# Substitutions in a minibinder against a biotin carboxylase domain

The target is a Bacillota protein containing a biotin carboxylase N-terminal domain, possibly shown here only in part: MIHKLFVANRGEIALRILRTCREMGITCVIGYSKADKESLPVLLADEAVCIGDSLASDSYLNAGSIIQAACLCGCDAIHPGFGFLSENAEFARMVEACGLVFVGPRWQV

The starting design is a 79-residue minibinder: SAELELELQTARLWARTMESIYLEPEAAMNGEGPPEGLEDPDFPFSMFDASNYTDADLEAYRRYAEAGRAWLAELEAQQ

Predicted structure:
């Protein structure tokens, strides 16, 4: 069972993941770029951790930073939400190779 | 089995999240939420400002939600 989930997204997407996790009794860690430190999902999160600088390439598109943060926080899953790395098969493979659950369907793309 | 239960939990998490991403912003655009809806932590109207999204974006959200429903249906048929 998933007990602690790392959210690799921002804004309304991250907020909706957080809401769903709370409804399901899952502890949620919000990963955020420096630009999003004061965002609603970060303020409402059970835990939050900075994953990099304000550019998406330094944060939400940085697979290594996301996976490292998820492991250090003791997460057992990563939820990519919509966009960013959500349809990236290499990212999903890296997540699973590290022993984490990748929350997402088997994408054909 | 424990493996099926994990997969069901995972699929539910995805499907519920993606359905909310698609359906709730669409309802808000129909005038259901006030401008101060920004203060509602569970329904951030300002984050869904339609000026930042296209019909293609909403179609992509719908595709994600449909993928979640299909995934759940497949797993539930295995029970």
């Amino acid at each position: 069972m998933i007990h602690k989930l790392f959210v690799a997204n921002r804004g309304e997407i991250a907020l909706r993941i957080l809401r769903t996790c709370r409804e399901m009794g899952i502890t949620c860690v919000i990963g955020y770029s420096k630009a999003d430190k004061e965002s609603l999902p970060v303020l409402l999160a059970d835990e939050a951790v900075c994953i990099g600088d304000s550019l998406a390439s330094d944060s939400y598109l940085n697979a290594g930073s996301i996976i490292q943060a998820a492991c250090l926080c003791g997460c057992d899953a990563i939820h990519p939400g919509f966009g960013f790395l959500s349809e990236n098969a290499e990212f999903a493979r890296m997540v699973e190779a590290c022993g984490l659950v990748f929350v997402g369907p088997r994408w054909q793309v | 089995s424990a493996e099926l239960e994990l997969e069901l939990q995972t699929a539910r998490l995805w499907a519920r999240t993606m359905e909310s991403i698609y359906l709730e912003p669409e309802a808000a655009m129909n005038g259901e939420g006030p401008p101060e809806g920004l203060e509602d932590p569970d329904f951030p109207f300002s984050m869904f400002d339609a000026s930042n999204y296209t019909d293609a974006d909403l179609e992509a959200y719908r595709r994600y939600a449909e993928a979640g429903r299909a995934w759940l249906a497949e797993l539930e048929a295995q029970q």

The binder's first helix lies across a largely hydrophobic patch that includes target I2, I17, H79, V101 and V103, then reaches target R16 and R19. A binder loop passes target E12 and R16, and the second helix meets target F82, E87 and W107.

All structures and changes in binding come from computer prediction, with nothing measured in the lab. Each candidate is built on the running best and compared with it.

## L6W + F43Y + R63Y

Binder L6 rests on target M1, I2 and V101, F43 on target R16, and R63 pairs with target E87. What happens with these three aromatic substitutions?

The candidate ranks worse. Y43 gains several contacts, including a hydrogen bond to target R22, but W6 keeps only target V101 and Y63 loses the salt bridge. The losses may outweigh the gains.

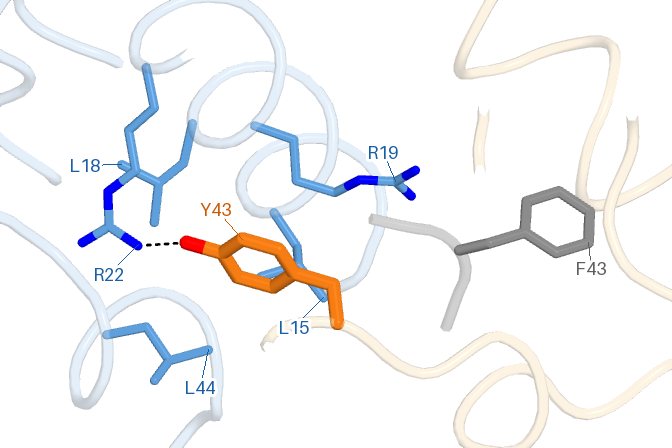
F43Y near target L15, R19 and R22, with the old binder overlaid on the new pose: old side chain gray, new orange, target blue. Only one of the repeated predictions is pictured each time, with dashes for its possible hydrogen bonds; only those that persist from model to model count as bonds in the text.

## Y64N

Binder Y64 lies against target F82, E87 and W107 and hydrogen-bonds to target S86 and E87. How does a smaller amide compare?

Predicted affinity is about unchanged, although N64 only grazes target F82. New polar contacts, including binder E7 with target R106, may compensate.

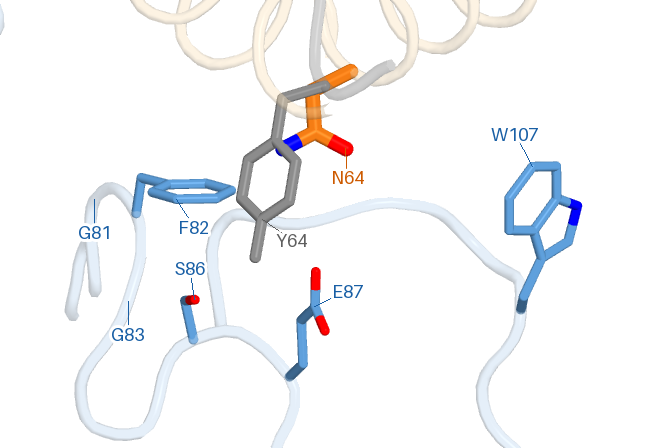
Y64N with target F82, S86, E87 and W107.

## E39D + D55E

Neither binder E39, in the loop, nor D55, in the second helix, holds a steady target contact. Does exchanging their acids matter?

The pair is expected to help and becomes the running best. Both positions remain out of contact. Binder R16 now touches target M24, but the contacts offer no clear explanation.

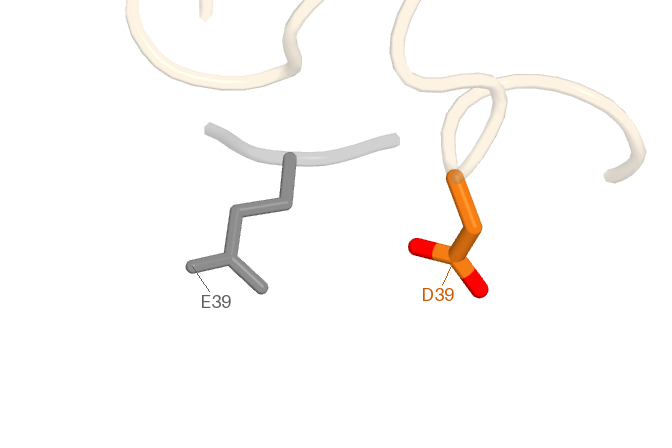
E39D, with the old binder overlaid on the new pose and no target residue close enough to draw.

## E5I + S20N

Binder E5 brushes target M1, while S20 hydrogen-bonds to target R19. What do isoleucine and asparagine bring?

Predicted affinity falls. I5 still only brushes the target, and N20 trades its old partner for hydrogen bonds with target R16 and T20. That trade may be unfavorable, though neither substitution is tested alone.

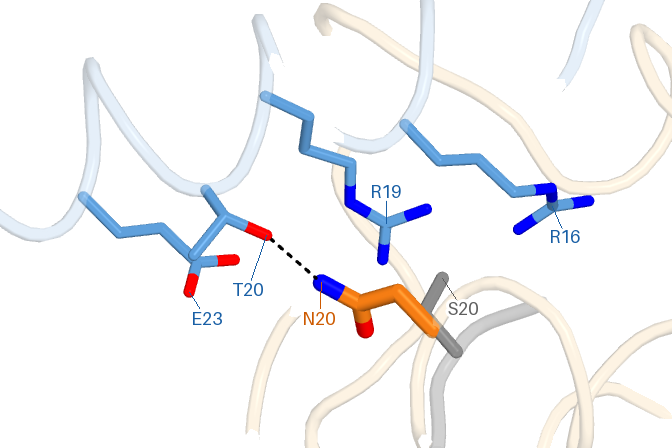
S20N with target R16, R19 and T20.

## D42E + F43R + Y53F

Binder D42 grazes target L44, F43 sits on target L15, L18 and R19, and Y53 hydrogen-bonds to target E12. How does this reworked loop fare?

It ranks far worse. R43 gives up the ring's packing and brings positive charge near target R22, a plausible cause. F53 also lacks the hydroxyl for its hydrogen bond, and E42 makes no lasting contact.

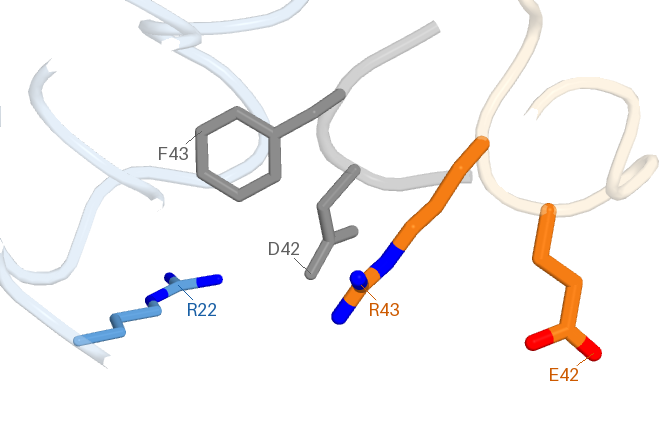
F43R and D42E near target R22, with the old binder overlaid on the new pose.

## L6Q + S20D + M47D

Binder L6 touches target M1 and V101, S20 bonds to target R19, and M47 covers target L15. What follows from making all three more polar?

This combination is expected to hurt. D20 forms salt bridges with target R16 and R19, and Q6 bonds to the backbone of target M1. However, Q6 leaves target V101 and D47 leaves target L15, so lost hydrophobic packing may be the cost.

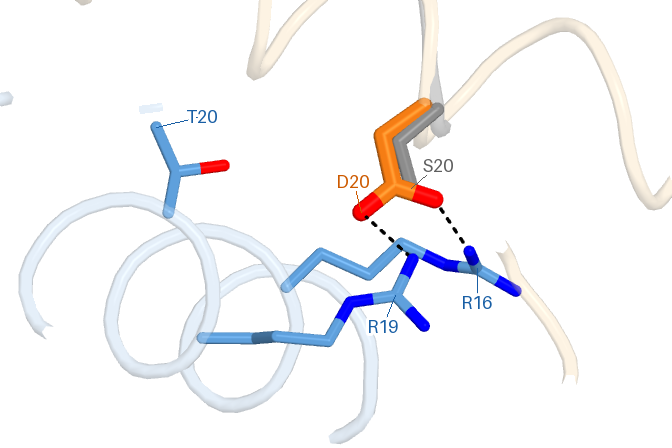
S20D with target R16, R19 and T20.

## E24D

Binder E24 rests against target R16 and forms salt bridges with both it and target R19. What does removing one methylene do?

Predicted affinity is lower. D24 keeps target R16, loses target R19 and sits near the negative target E12. The shorter chain probably places its charge less favorably.

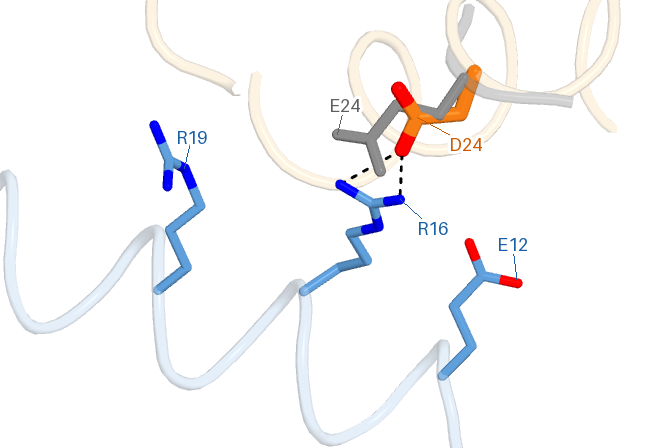
E24D with target E12, R16 and R19.

## T17Y + D42S

Binder T17 nestles against target I17 and H79, and D42 skims target L44. How do a ring at 17 and a serine at 42 compare?

Predicted affinity falls sharply. S42 changes little at the interface. Y17 reaches more of the target, but binder L13 loses target L5, T20 and H79, suggesting that the ring disturbs how the helix sits.

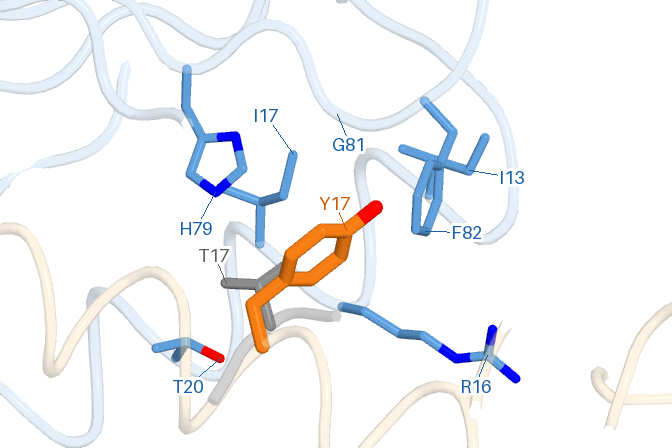
T17Y with target I13, R16, I17, H79 and G81.

## S20D + M47D

Binder S20 still bonds to target R19, and M47 still covers target L15. What do the two aspartates do with binder L6 retained?

The candidate ranks worse, so the decline does not require L6Q. D20 again bridges target R16 and R19, while binder E24 loses its bridge to the latter. D47 again loses target L15, making it a suspect.

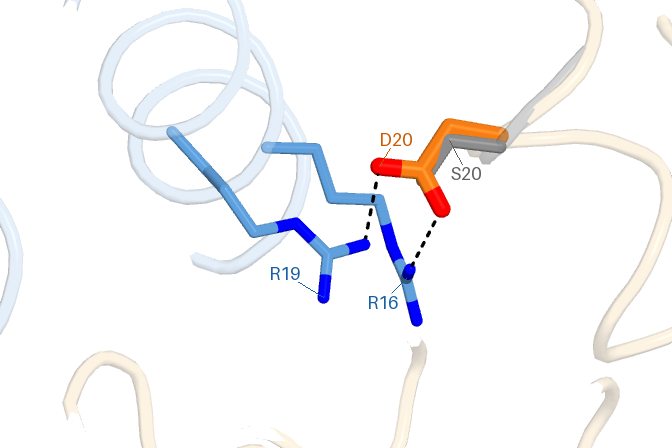
S20D with target R16 and R19.

## W14Y + T17S + S20D

Binder W14 spans target H79, V103, G104, P105 and W107, T17 touches target I17 and H79, and S20 bonds to target R19. How does the helix take these three substitutions?

Predicted affinity rises, and all three carry forward. Y14 keeps every neighbor except target W107, S17 hydrogen-bonds to target H79, and D20 leans on target R16. Smaller side chains at 14 and 17 may seat the helix better, but the credit cannot be divided.

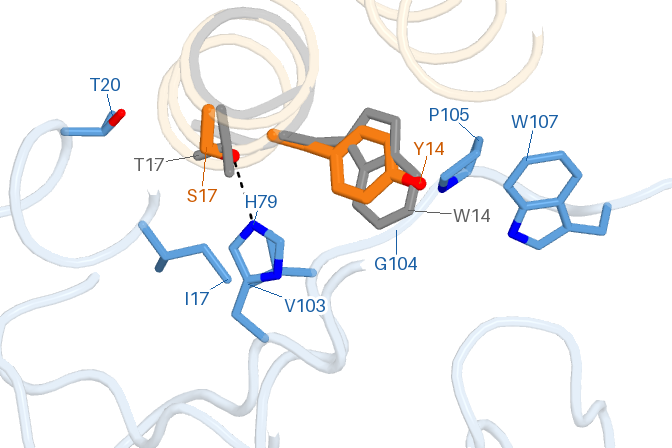
W14Y and T17S with target I17, T20, H79, V103 and W107.

## F43Y

Binder F43 now lies on target L15 and R19. What is an added hydroxyl worth?

The candidate ranks about level, and F43 stays. Y43 preserves the packing and hydrogen-bonds to target R22. Such a bond may gain little over bonding to water.

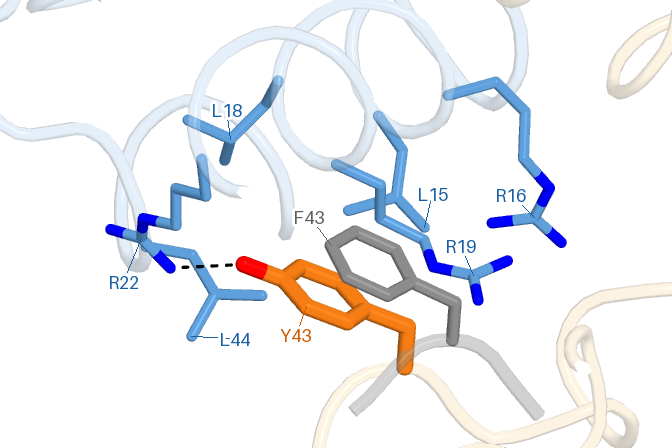
F43Y with target L15, R19 and R22.

## F43Y + F48M + A60P

Alongside F43 on target L15 and R19, binder F48 touches target E12 and R16, and A60 touches target F82. What if all three change?

Predicted affinity is lower. Y43 packs broadly, but M48 loses target R16 and P60 loses target F82. Proline can also distort a helix. Since F43Y alone is neutral, the other two are likelier causes.

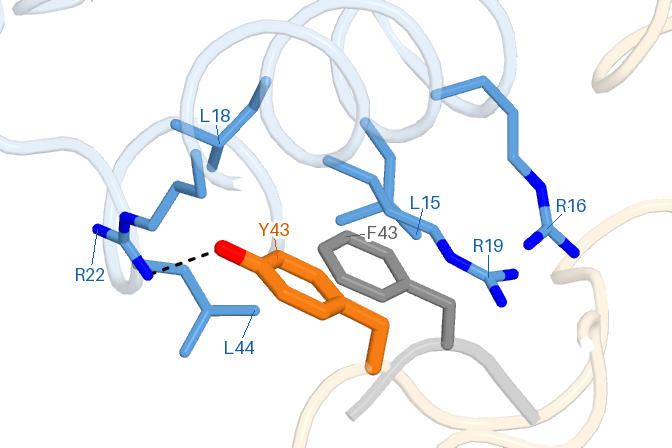
F43Y with target L15, L18, R19, R22 and L44.

## P44A + A60G

Binder P44 grazes target R16, and A60 rests on target F82. What comes of trimming both?

The ranking hardly moves, and neither substitution is kept. A44 loses contact and G60 barely reaches target F82. These contacts may count for little, or a new salt bridge from binder D20 to target R19 may offset them.

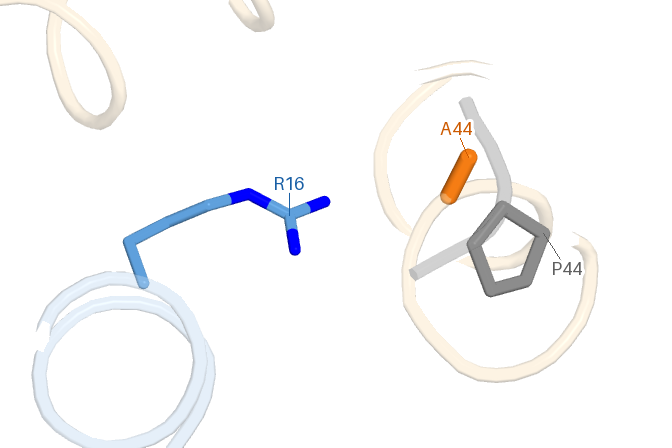
P44A with target R16.

## E24M

Binder E24 now packs against target R16 and forms a salt bridge only with that residue. How does an uncharged methionine compare?

Predicted affinity is far higher, giving a new running best. Binder M24 keeps the packing, D20 now bridges target R16 and R19, and binder L38 gains a backbone hydrogen bond with target R16. Methionine probably suits the arginine's hydrocarbon stem while leaving its charge to D20. It also avoids an acid near target E12, as seen with E24D.

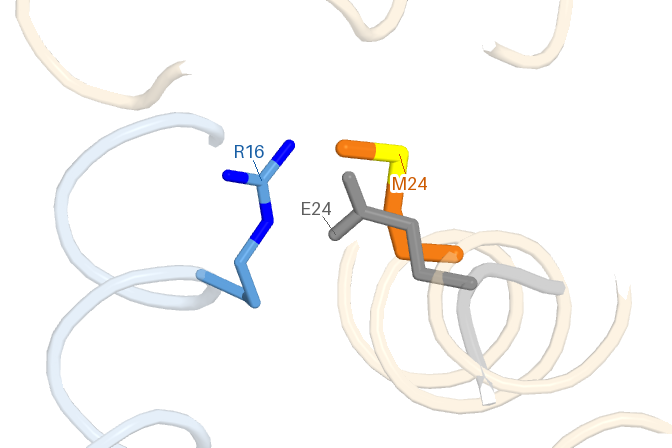
E24M with target R16.

## R16L

The binder's own R16 touches target T20 and pairs with target E23, but lies near the positive target R19. What does leucine do here?

The substitution is expected to hurt. Binder L16 retains only target T20, so the salt bridge seems worth more than relief from the repulsion.

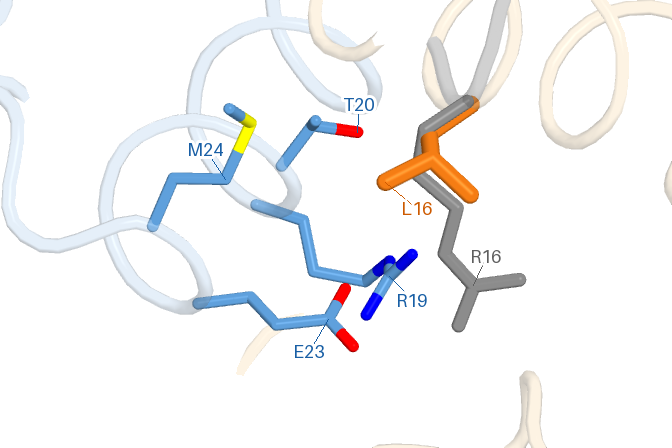
Binder R16L with target R19, T20 and E23.

## L38F + M47D + A60R

Binder L38 has its backbone hydrogen bond with target R16, M47 covers target L15, and A60 touches target F82. Where do these substitutions lead?

They rank worse. R60 keeps its contact, but F38 loses the hydrogen bond and D47 loses target L15. Either loss could matter. M47D has now accompanied three declines, though never alone.

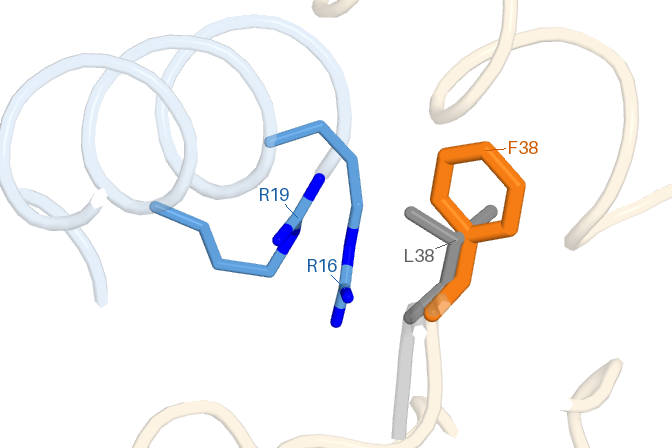
L38F with target R16 and R19.

## T10I + S17I

Binder T10 sits among target I2, V101 and V103, while S17 touches target I17 and T20 and bonds to target H79. How do two isoleucines fare?

The candidate ranks far worse. I10 loses target I2, and binder I17 cannot hydrogen-bond to target H79, which binder Y14 also leaves. As with T17Y, crowding at 17 is plausible, although T10I may contribute.

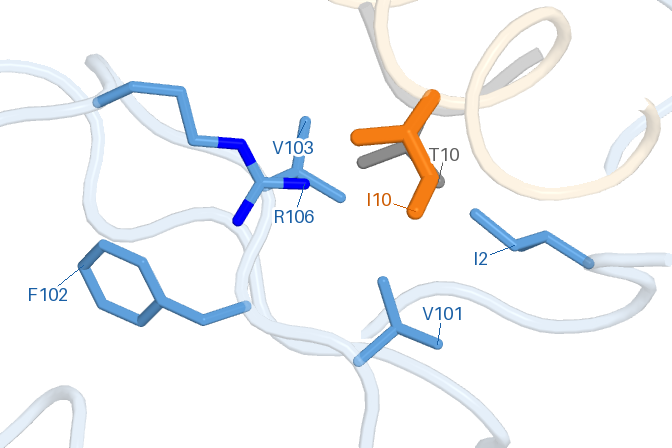
T10I with target I2, V101 and V103.

## D20S + A73D

Binder D20 bridges target R16 and R19, while A73 has no steady target contact. What happens with serine restored at 20 and an acid at 73?

Predicted affinity falls. S20 still touches target R16 but loses both salt bridges, and D73 stays out of contact. The missing bridges are the likelier cause.

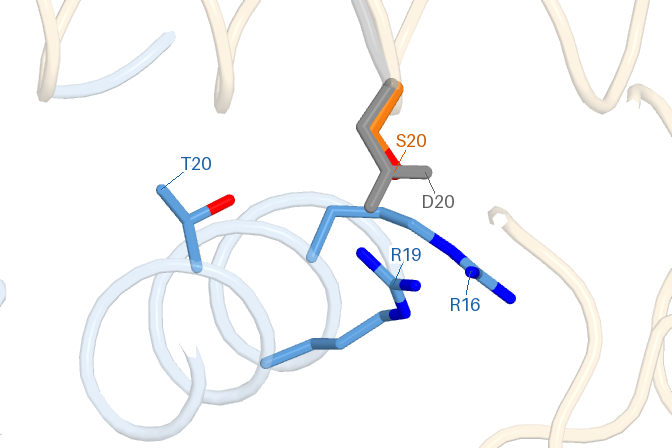
D20S with target R16, R19 and T20.

## What the predictions favor

The best design carries W14Y + T17S + S20D + E24M + E39D + D55E and ranks far better than the start, with a confidently predicted interface: SAELELELQTARLYARSMEDIYLMPEAAMNGEGPPEGLDDPDFPFSMFDASNYTEADLEAYRRYAEAGRAWLAELEAQQ

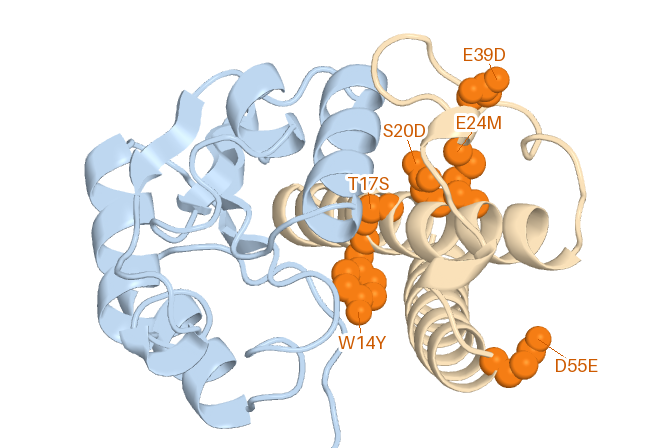
The final complex, with the target pale blue, the binder pale orange and side chains that differ from the start as orange spheres.

Along the first helix, the predictions favor keeping binder L6, T10, L13 and an aromatic at 14 over the target's hydrophobic patch. Position 17 appears to need a small side chain, with serine bonding to target H79. Both candidates with bulkier residues there rank far worse, though each has a second substitution.

Around target R16 and R19, the favored arrangement is an aspartate at binder 20 beside a methionine at 24, the clearest single gain. Binder R16 is best kept for its salt bridge with target E23.

In the loop, the predictions favor an aromatic at binder 43 and suggest keeping M47, both against target L15. Positive charge at 43 and an acid at 47 look best avoided. The second helix covers target F82 and W107 and tolerates Y64N or A60G in the candidates tried, while proline at 60 is suspect. Throughout, extra contacts alone do not guarantee higher predicted affinity.